Student: The target is the acetolactate synthase small subunit from Pyropia yezoensis.

Target sequence: MKHTLSVLVQDEAGVLSRISGLFARRGFNIASLAVGPAEQIGVSRITMVVQGDNRTIEQLTKQLYKLVNILNVQDVTNIPSVERELMLIKIQINSQTRTEALEIVRIFRAKIVDIAEDLLIIEVTGDPGKIVAIEQLLTKFGIIEIARTGKILLVRTSKINTEYLKNRVVAYGT

Starting minibinder: DPDGKREKFRELVEIYISTMFDEETRRRILRKFDKALDEIDDDSDDSYFAVLAEFLGEVREYAARNQ

Predicted structure:
């Protein structure tokens, strides 16, 4: 079971070492970790995906709050959010498969960022479903290398998901 | 089906399964995908990608069981 945490931390040398040490000592299984500056100077946002049950997440949250640099921890697993990730993926191609690979790139609105006779590097950004789908489709060509940022997220401004808001806007515009 | 989006996503499944199963099985898989797409009630790309990701996982699991 995967949980997503949004964590605000003060930017100080050693903060990631303290978090890493916590994970190592407690055996928390981190599936992904993305770190970058937050809206305030000197503050970073960490988006982490942790494998575990609800008890595991409660323990991790309590342990995180014991660190001086932690400003906020929010479990956003079941909160409507906008999620995005960037993936670079290198695949093998040949003259027989090139057209199919290019069609996948086109439909996903991905970008070719490097091309050779036998290789493509594709850049894709999107939500978790998009990243999972294109990776699965590209397995047929032979995946050589993947580099992923891990997802980042922001909680939506309302409890209404994108599909609901889109439907209301369309209804008014028709 | 706004702007041929169903056809594009069906094409992705066709590409994925093109060498995996016999023709009758591929047709059945595509019909099942069509039914999965019918459950989408908006035209957002996020919804189509979510359905596709889940469906490709199901196809892979089906292929593993029938080997």
């Amino acid at each position: 079971m995967k949980h997503t945490l949004s964590v605000l931390v003060q930017d100080e040398a050693g903060v990631l070492s303290r978090i890493s040490g916590l994970f190592a000592r407690r055996g928390f299984n981190i599936a992904s970790l993305a770190v970058g500056p937050a809206e305030q100077i000197g503050v970073s946002r960490i988006t982490m995906v942790v494998q575990g049950d609800n008890r595991t997440i409660e323990q991790l949250t309590k342990q995180l709050y014991k660190l001086v640099n932690i400003l906020n921890v929010q479990d956003v697993t079941n909160i409507p959010s906008v999620e995005r990730e960037l993936m670079l993926i290198k695949i093998q191609i040949n003259s027989q498969t090139r057209t199919e690979a290019l069609e996948i790139v086109r439909i996903f609105r991905a970008k070719i960022v490097d091309i050779a006779e036998d290789l493509l590097i594709i850049e894709v950004t999107g939500d978790p479903g998009k990243i999972v789908a294109i990776e699965q489709l590209l397995t047929k060509f032979g995946i050589i290398e993947i580099a992923r940022t891990g997802k980042i997220l922001l909680v939506r401004t309302s409890k209404i998901n994108t599909e609901y808001l889109k439907n209301r806007v369309v209804a008014y515009g028709t | 089906d706004p702007d041929g989006k169903r056809e594009k996503f069906r094409e992705l499944v066709e590409i994925y399964i093109s060498t995996m199963f016999d023709e009758e099985t591929r047709r059945r898989i595509l019909r099942k995908f069509d039914k999965a797409l019918d459950e989408i009630d908006d035209d957002s790309d996020d919804s189509y990608f979510a359905v596709l990701a889940e469906f490709l996982g199901e196809v892979r699991e089906y292929a593993a069981r029938n080997q």

All structures and effects on binding here are computed predictions, not measurements.

The first candidate is F49Y, in binder helix 3, where F49 rests against target F108 and K130. Does this swap make a better binder?

Tutor: No, it's predicted to be about the same. Y49 keeps both contacts and adds target G129, which binder A53 lets go. The extra hydroxyl seems merely tolerated, so the parent sequence, our running best, keeps F49.

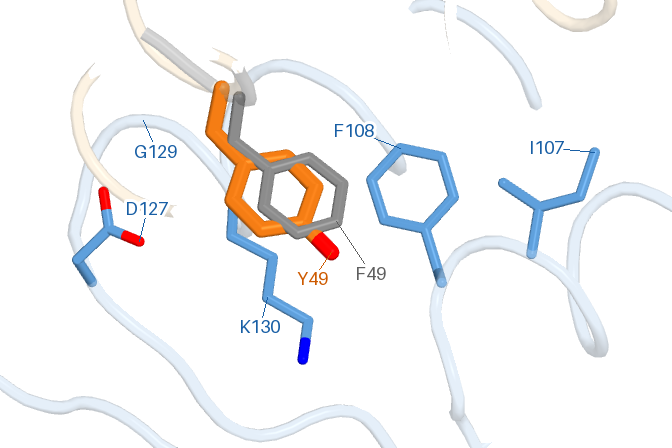
F49Y, with the old side chain gray, the new one orange, and target residues including F108, G129 and K130 blue. Dashes in these pictures mark polar contacts in a single prediction; the discussion ignores those that don't recur across predictions.

Student: Binder loop residue D41 has no steady target contact. Up, down, or flat: how does D41R affect binding?

Tutor: Flat, by prediction. Arginine finds no partner either, which probably explains why reversing the charge matters so little. D41 stays.

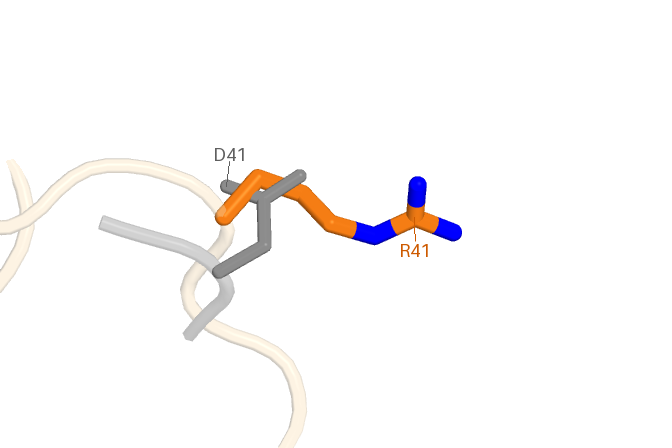
D41R, with no target residue close enough to draw.

Student: In binder helix 1, E11 touches target E103 and I107, and Y16 touches target L137; binder loop residue S44 has no lasting contact. Is a candidate with E11R, Y16F and S44D likely to gain or lose affinity?

Tutor: Likely to gain a great deal. R11 forms a salt bridge with target E103, plausibly turning repulsion between two acids into attraction. F16 still meets L137, and D44 remains unengaged. No swap can be credited alone, and all three enter the parent sequence.

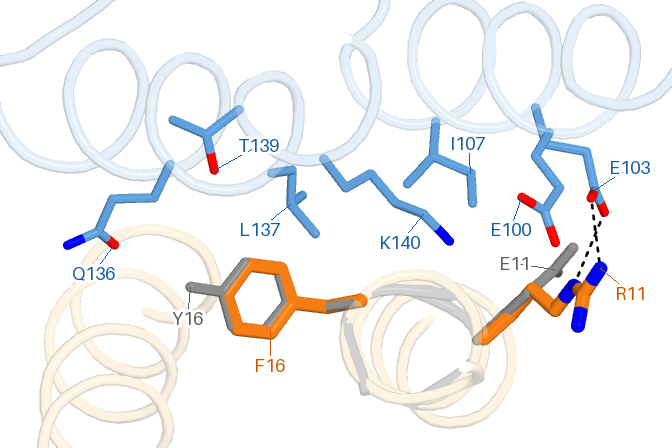
Y16F and E11R, with target residues including E103, I107 and L137.

Student: I'm thinking about R11Q, I15N and A53V. Binder R11 pairs with target E103; I15 lies against target E100, E103 and I104, with a backbone hydrogen bond to K140; A53 meets target G129, V132 and A133. Worth it?

Tutor: Probably not; binding is predicted to fall sharply, with no reliable bound structure. Losing a charge, making a hydrophobic contact polar and enlarging alanine could each contribute. The parent sequence stands.

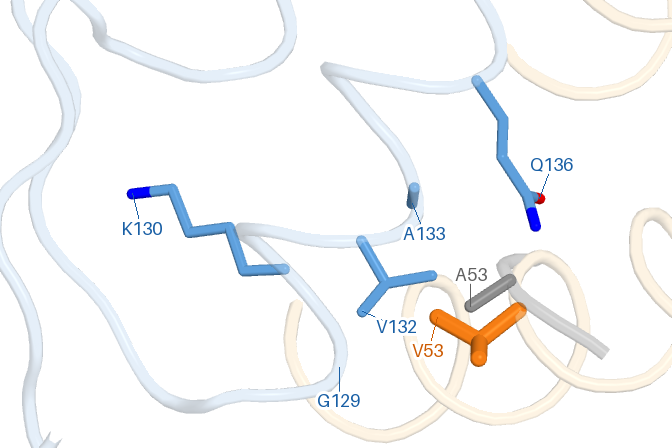
A53V, near target G129, V132 and A133.

Student: Binder K8 touches target I107, L12 nestles among target I104, I107, F108 and L137, and L52 meets target A133. Should I expect K8Q, L12K and L52M to boost binding?

Tutor: No, expect a steep decline. This candidate cannot be placed confidently and is dropped. Burying lysine's charge in a hydrophobic patch is my main suspect, though the swaps aren't separated.

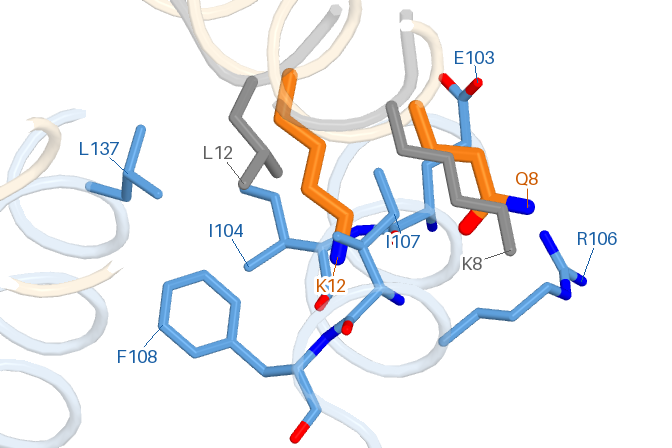
L12K and K8Q overlaid on the parent's pose, near target I104, I107, F108 and L137.

Student: Back to binder F49, against target F108 and K130. Does F49W make a better binder?

Tutor: No, the prediction is essentially unchanged. Tryptophan also reaches target D127 and G129, while other contacts come and go, including a new salt bridge from binder D46 to target R156. Gains and losses may cancel, and F49 stays.

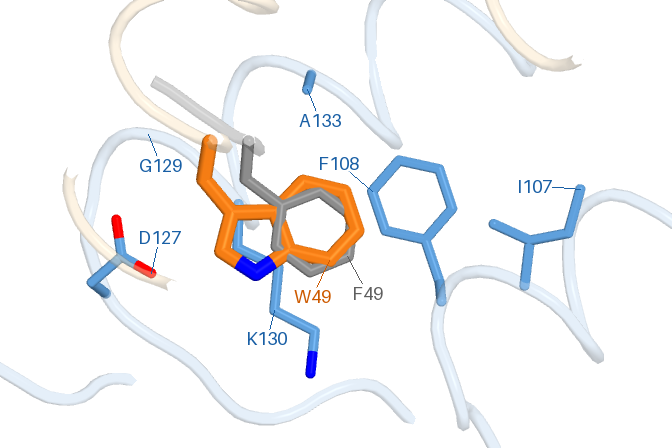
F49W, near target F108, D127, G129 and K130.

Student: Binder I15 covers target E100, E103 and I104. Up, down, or flat for I15T alone?

Tutor: Far down, with no trustworthy complex predicted. Threonine is branched like isoleucine but smaller and polar, so this position probably needs hydrophobic bulk. I15 is kept.

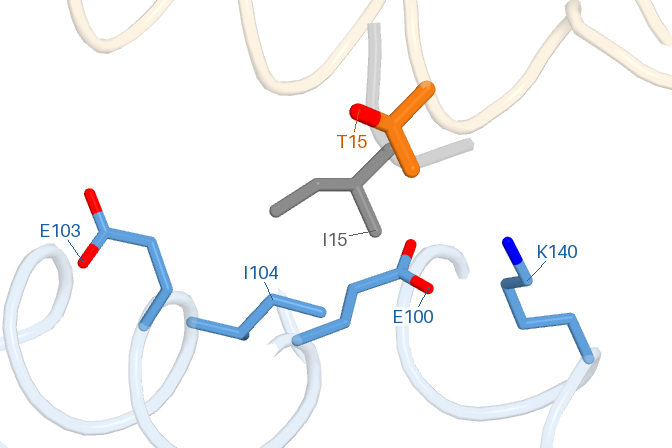
I15T, with target E100, E103, I104 and K140.

Student: D46, in binder helix 3, sits against the target's similarly charged D127. Is D46E likely to gain or lose affinity?

Tutor: Likely to gain. E46 still neighbours D127 but forms salt bridges with target R84 and R156. Its extra methylene presumably brings the acid within reach of both. D46E joins the parent sequence.

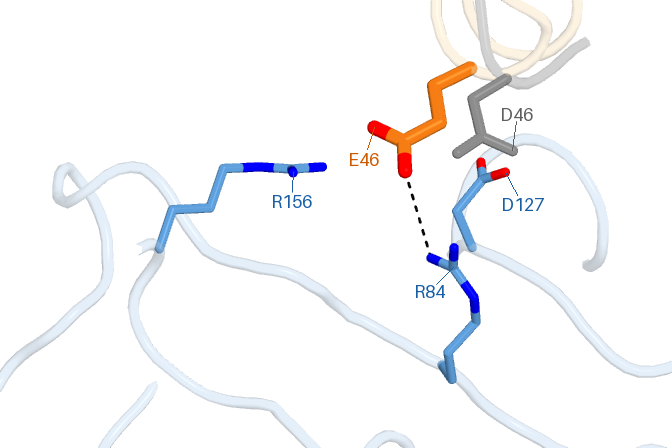
D46E, with target R84, D127 and R156.

Student: Binder F49 now contacts target F108, G129 and K130. Is F49R worth it?

Tutor: Probably not; a large loss of binding is predicted, with no dependable placement. Arginine likely sacrifices aromatic packing while bringing positive charge near K130. The swap is left out.

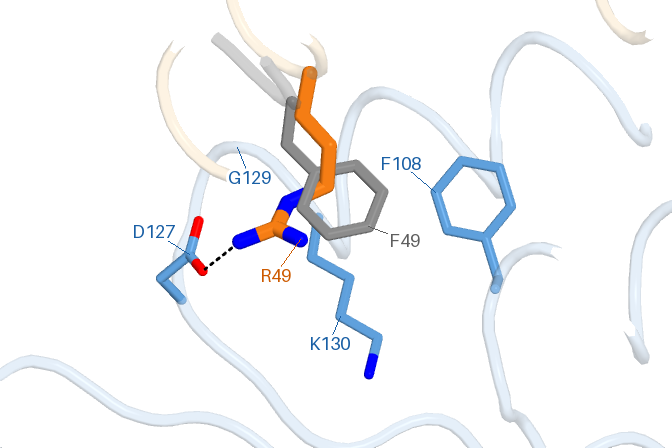
F49R, with target F108, D127, G129 and K130.

Student: Binder F16 touches target L137, E46 bridges target R84 and R156, and L56 meets target Q136 and L137. Should I expect a boost from F16R, E46K and L56Y?

Tutor: No, expect a severe decline. No convincing complex emerges. Lysine may repel the arginines, and the other swaps may disturb packing around L137. None is kept.

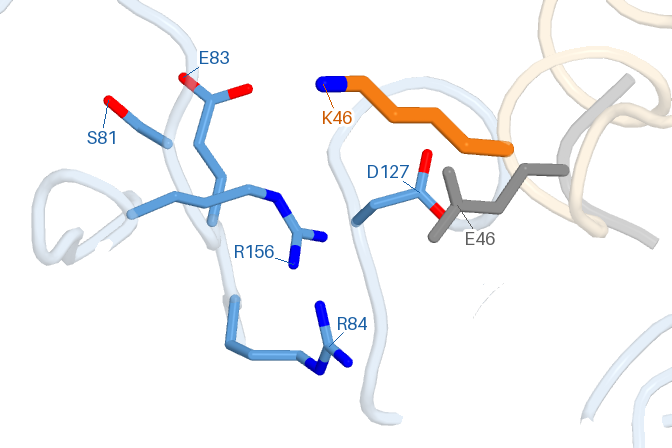
E46K, near target R84, D127 and R156.

Student: Another candidate changes that bridging E46, along with binder L52, on target A133, and R60, which grazes target Q136. Do E46R, L52Y and R60H make a better binder?

Tutor: No, a much worse one is predicted, its position uncertain. Charge repulsion at 46 or crowding by tyrosine could be responsible. The parent sequence is unchanged.

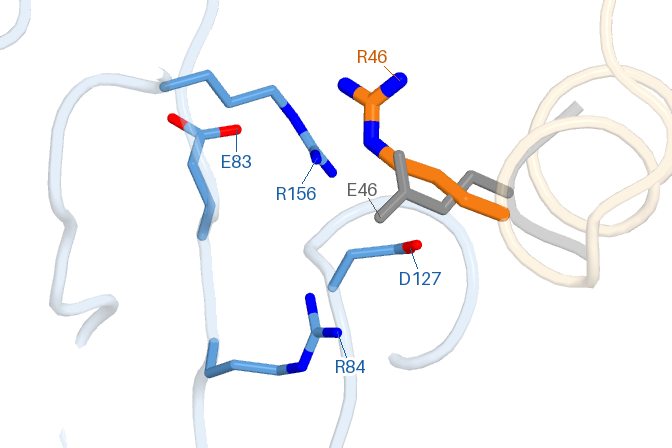
E46R, with target E83, R84, D127 and R156.

Student: Binder A53 touches target V132 and A133, with a backbone hydrogen bond to Q136. Up, down, or flat for A53L?

Tutor: Down, in the prediction. Leucine keeps the packing but loses that hydrogen bond. Binder R60 gains hydrogen bonds to Q136, yet E46 loses its bridge to target R156. The added bulk may shift helix 3, and A53 stays.

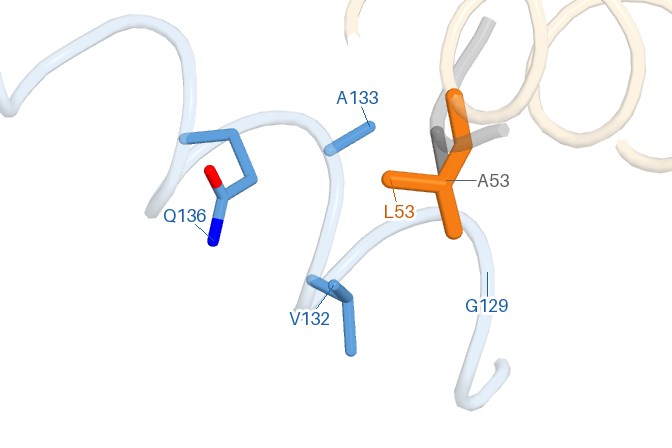
A53L, with target G129, V132, A133 and Q136.

Student: Binder R11 contacts target E103 and I107, I15 covers the patch around target I104, and L52 meets target A133. Assess R11F, I15T and L52I: gain or loss?

Tutor: Likely a heavy loss of affinity, without a credible bound arrangement, so none carries forward. I15T alone has a similar effect, so this says little about the other two.

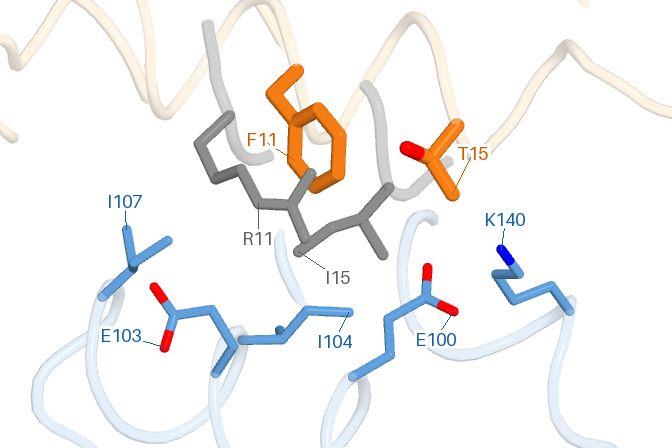
I15T and R11F, near target E100, E103, I104 and I107.

Student: I'm considering R11K, L12I and E46H. Binder R11 and E46 make the salt bridges, while L12 occupies the hydrophobic patch around target F108. Worth it?

Tutor: Probably not; predicted binding drops steeply, and the new contacts are uncertain. Histidine removes a negative charge, lysine shortens the reach, and isoleucine branches nearer the backbone. Any could matter, and none is adopted.

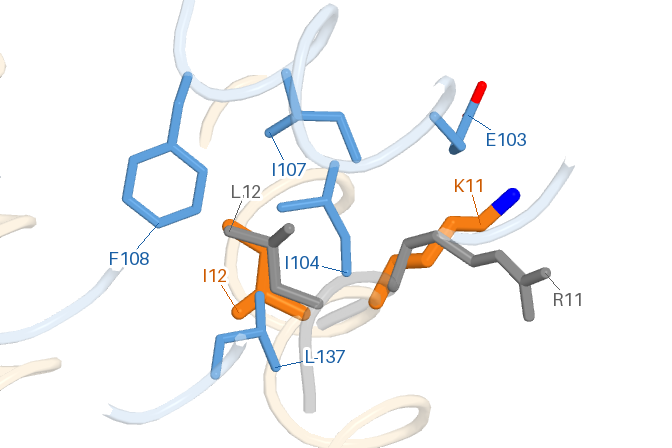
L12I and R11K, with target E103, I104, I107, F108 and L137.

Student: Binder L52 leans on target A133. Should I expect L52V to boost binding?

Tutor: No, expect a decline. Valine still touches A133, but binder F49 loses target G129. The shorter side chain probably fills the space less well, so L52 remains.

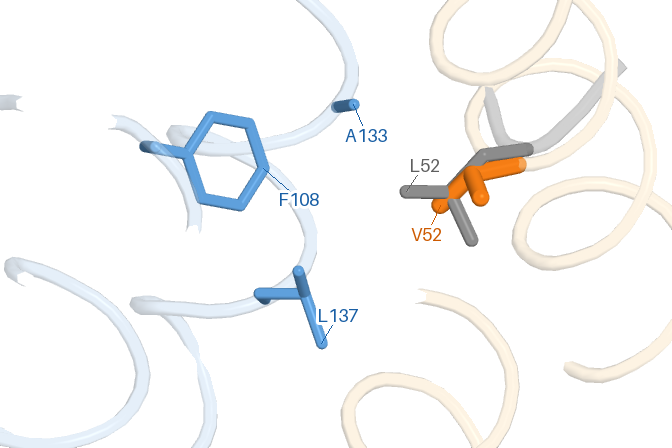
L52V, with target F108, A133 and L137.

Student: Binder K8 now lies near the target's positive R109, while binder K32, in helix 2, and V51, in helix 3, lack steady contacts. Do K8A, K32R and V51L make a better binder?

Tutor: No, predicted binding holds about level. A8 touches target I107, and binder R11 loses some packing against target E103. These positions seem peripheral, and the parent sequence stands.

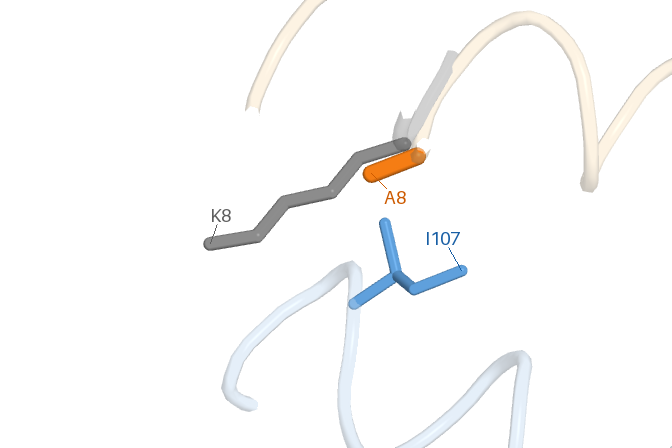
K8A, with target I107.

Student: Binder F49 still meets target F108, G129 and K130. Up, down, or flat for F49W on the current parent sequence?

Tutor: Up, by prediction, and the swap is kept. W49 touches the same residues, perhaps covering them more fully. Only D46E separates this from the earlier F49W candidate, so the benefit may depend on E46, though the contacts don't show why.

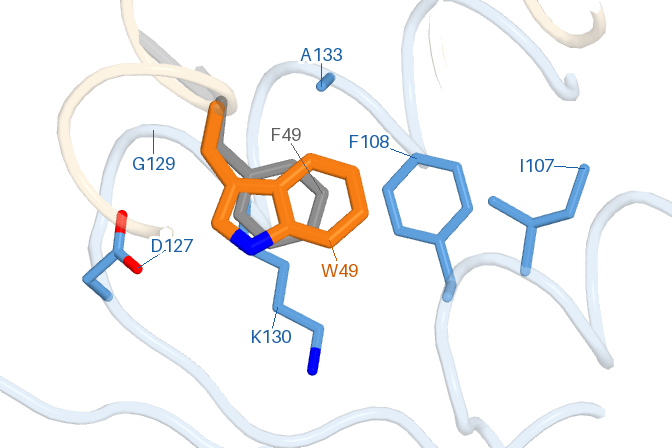
F49W, near target F108, G129 and K130.

Student: Binder L12 sits among target I104, I107, F108 and L137. Is L12F likely to gain or lose affinity?

Tutor: Likely to lose a lot, with no well-defined complex. Phenylalanine is hydrophobic too, but its rigid ring probably doesn't fit. L12 stays.

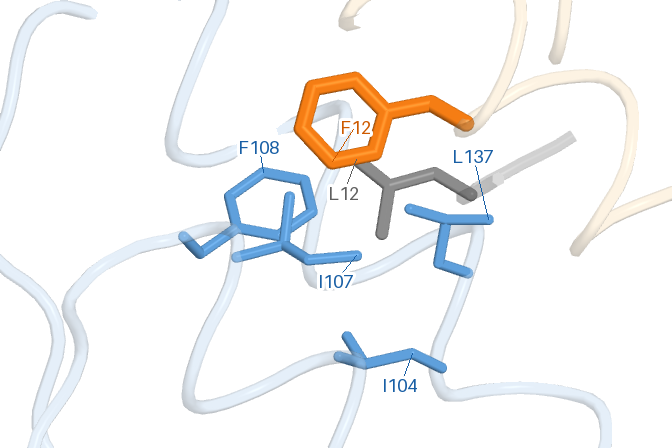
L12F, with target I104, I107, F108 and L137.

Student: Which candidate ranks highest overall?

Tutor: The one carrying E11R, Y16F, S44D, D46E and F49W. It has a confidently modelled interface and is predicted to bind far better than the start.

Final sequence: DPDGKREKFRRLVEIFISTMFDEETRRRILRKFDKALDEIDDDDDESYWAVLAEFLGEVREYAARNQ

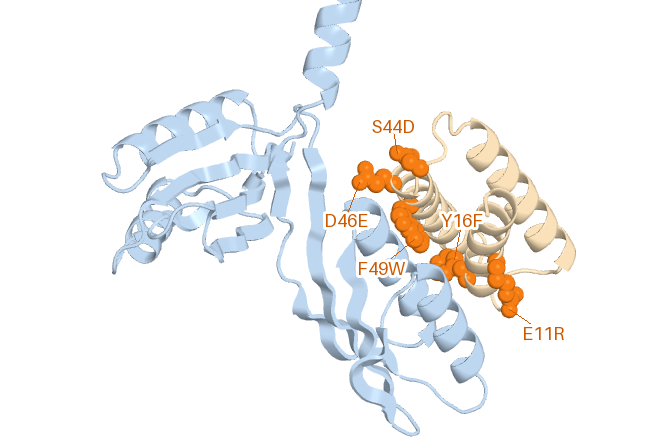
The final complex, with the target pale blue, the binder pale orange, and side chains that differ from the start as orange spheres.

Student: What does this target want from a binder?

Tutor: The predictions favor closely fitted hydrophobic side chains on binder helices 1 and 3. That means leucine at 12 among target I104, I107, F108 and L137, isoleucine at 15 by target I104, and leucine at 52 with a small alanine at 53 against target A133. Position 49 suits an aromatic ring beside target F108, preferably tryptophan when E46 is present. Binder F16 and L56 cover target L137, and S18 hydrogen-bonds to target K140, though none of these three is varied alone.

Around that core, they favor complementary charges: glutamate at 46 for target R84 and R156, and probably arginine at 11 for target E103. They argue against a ring at 12, a small polar residue at 15, arginine at 49, shortening 52 or adding bulk at 53. Positive charge at 12 or 46 also looks unfavorable, though that evidence comes only from combined swaps.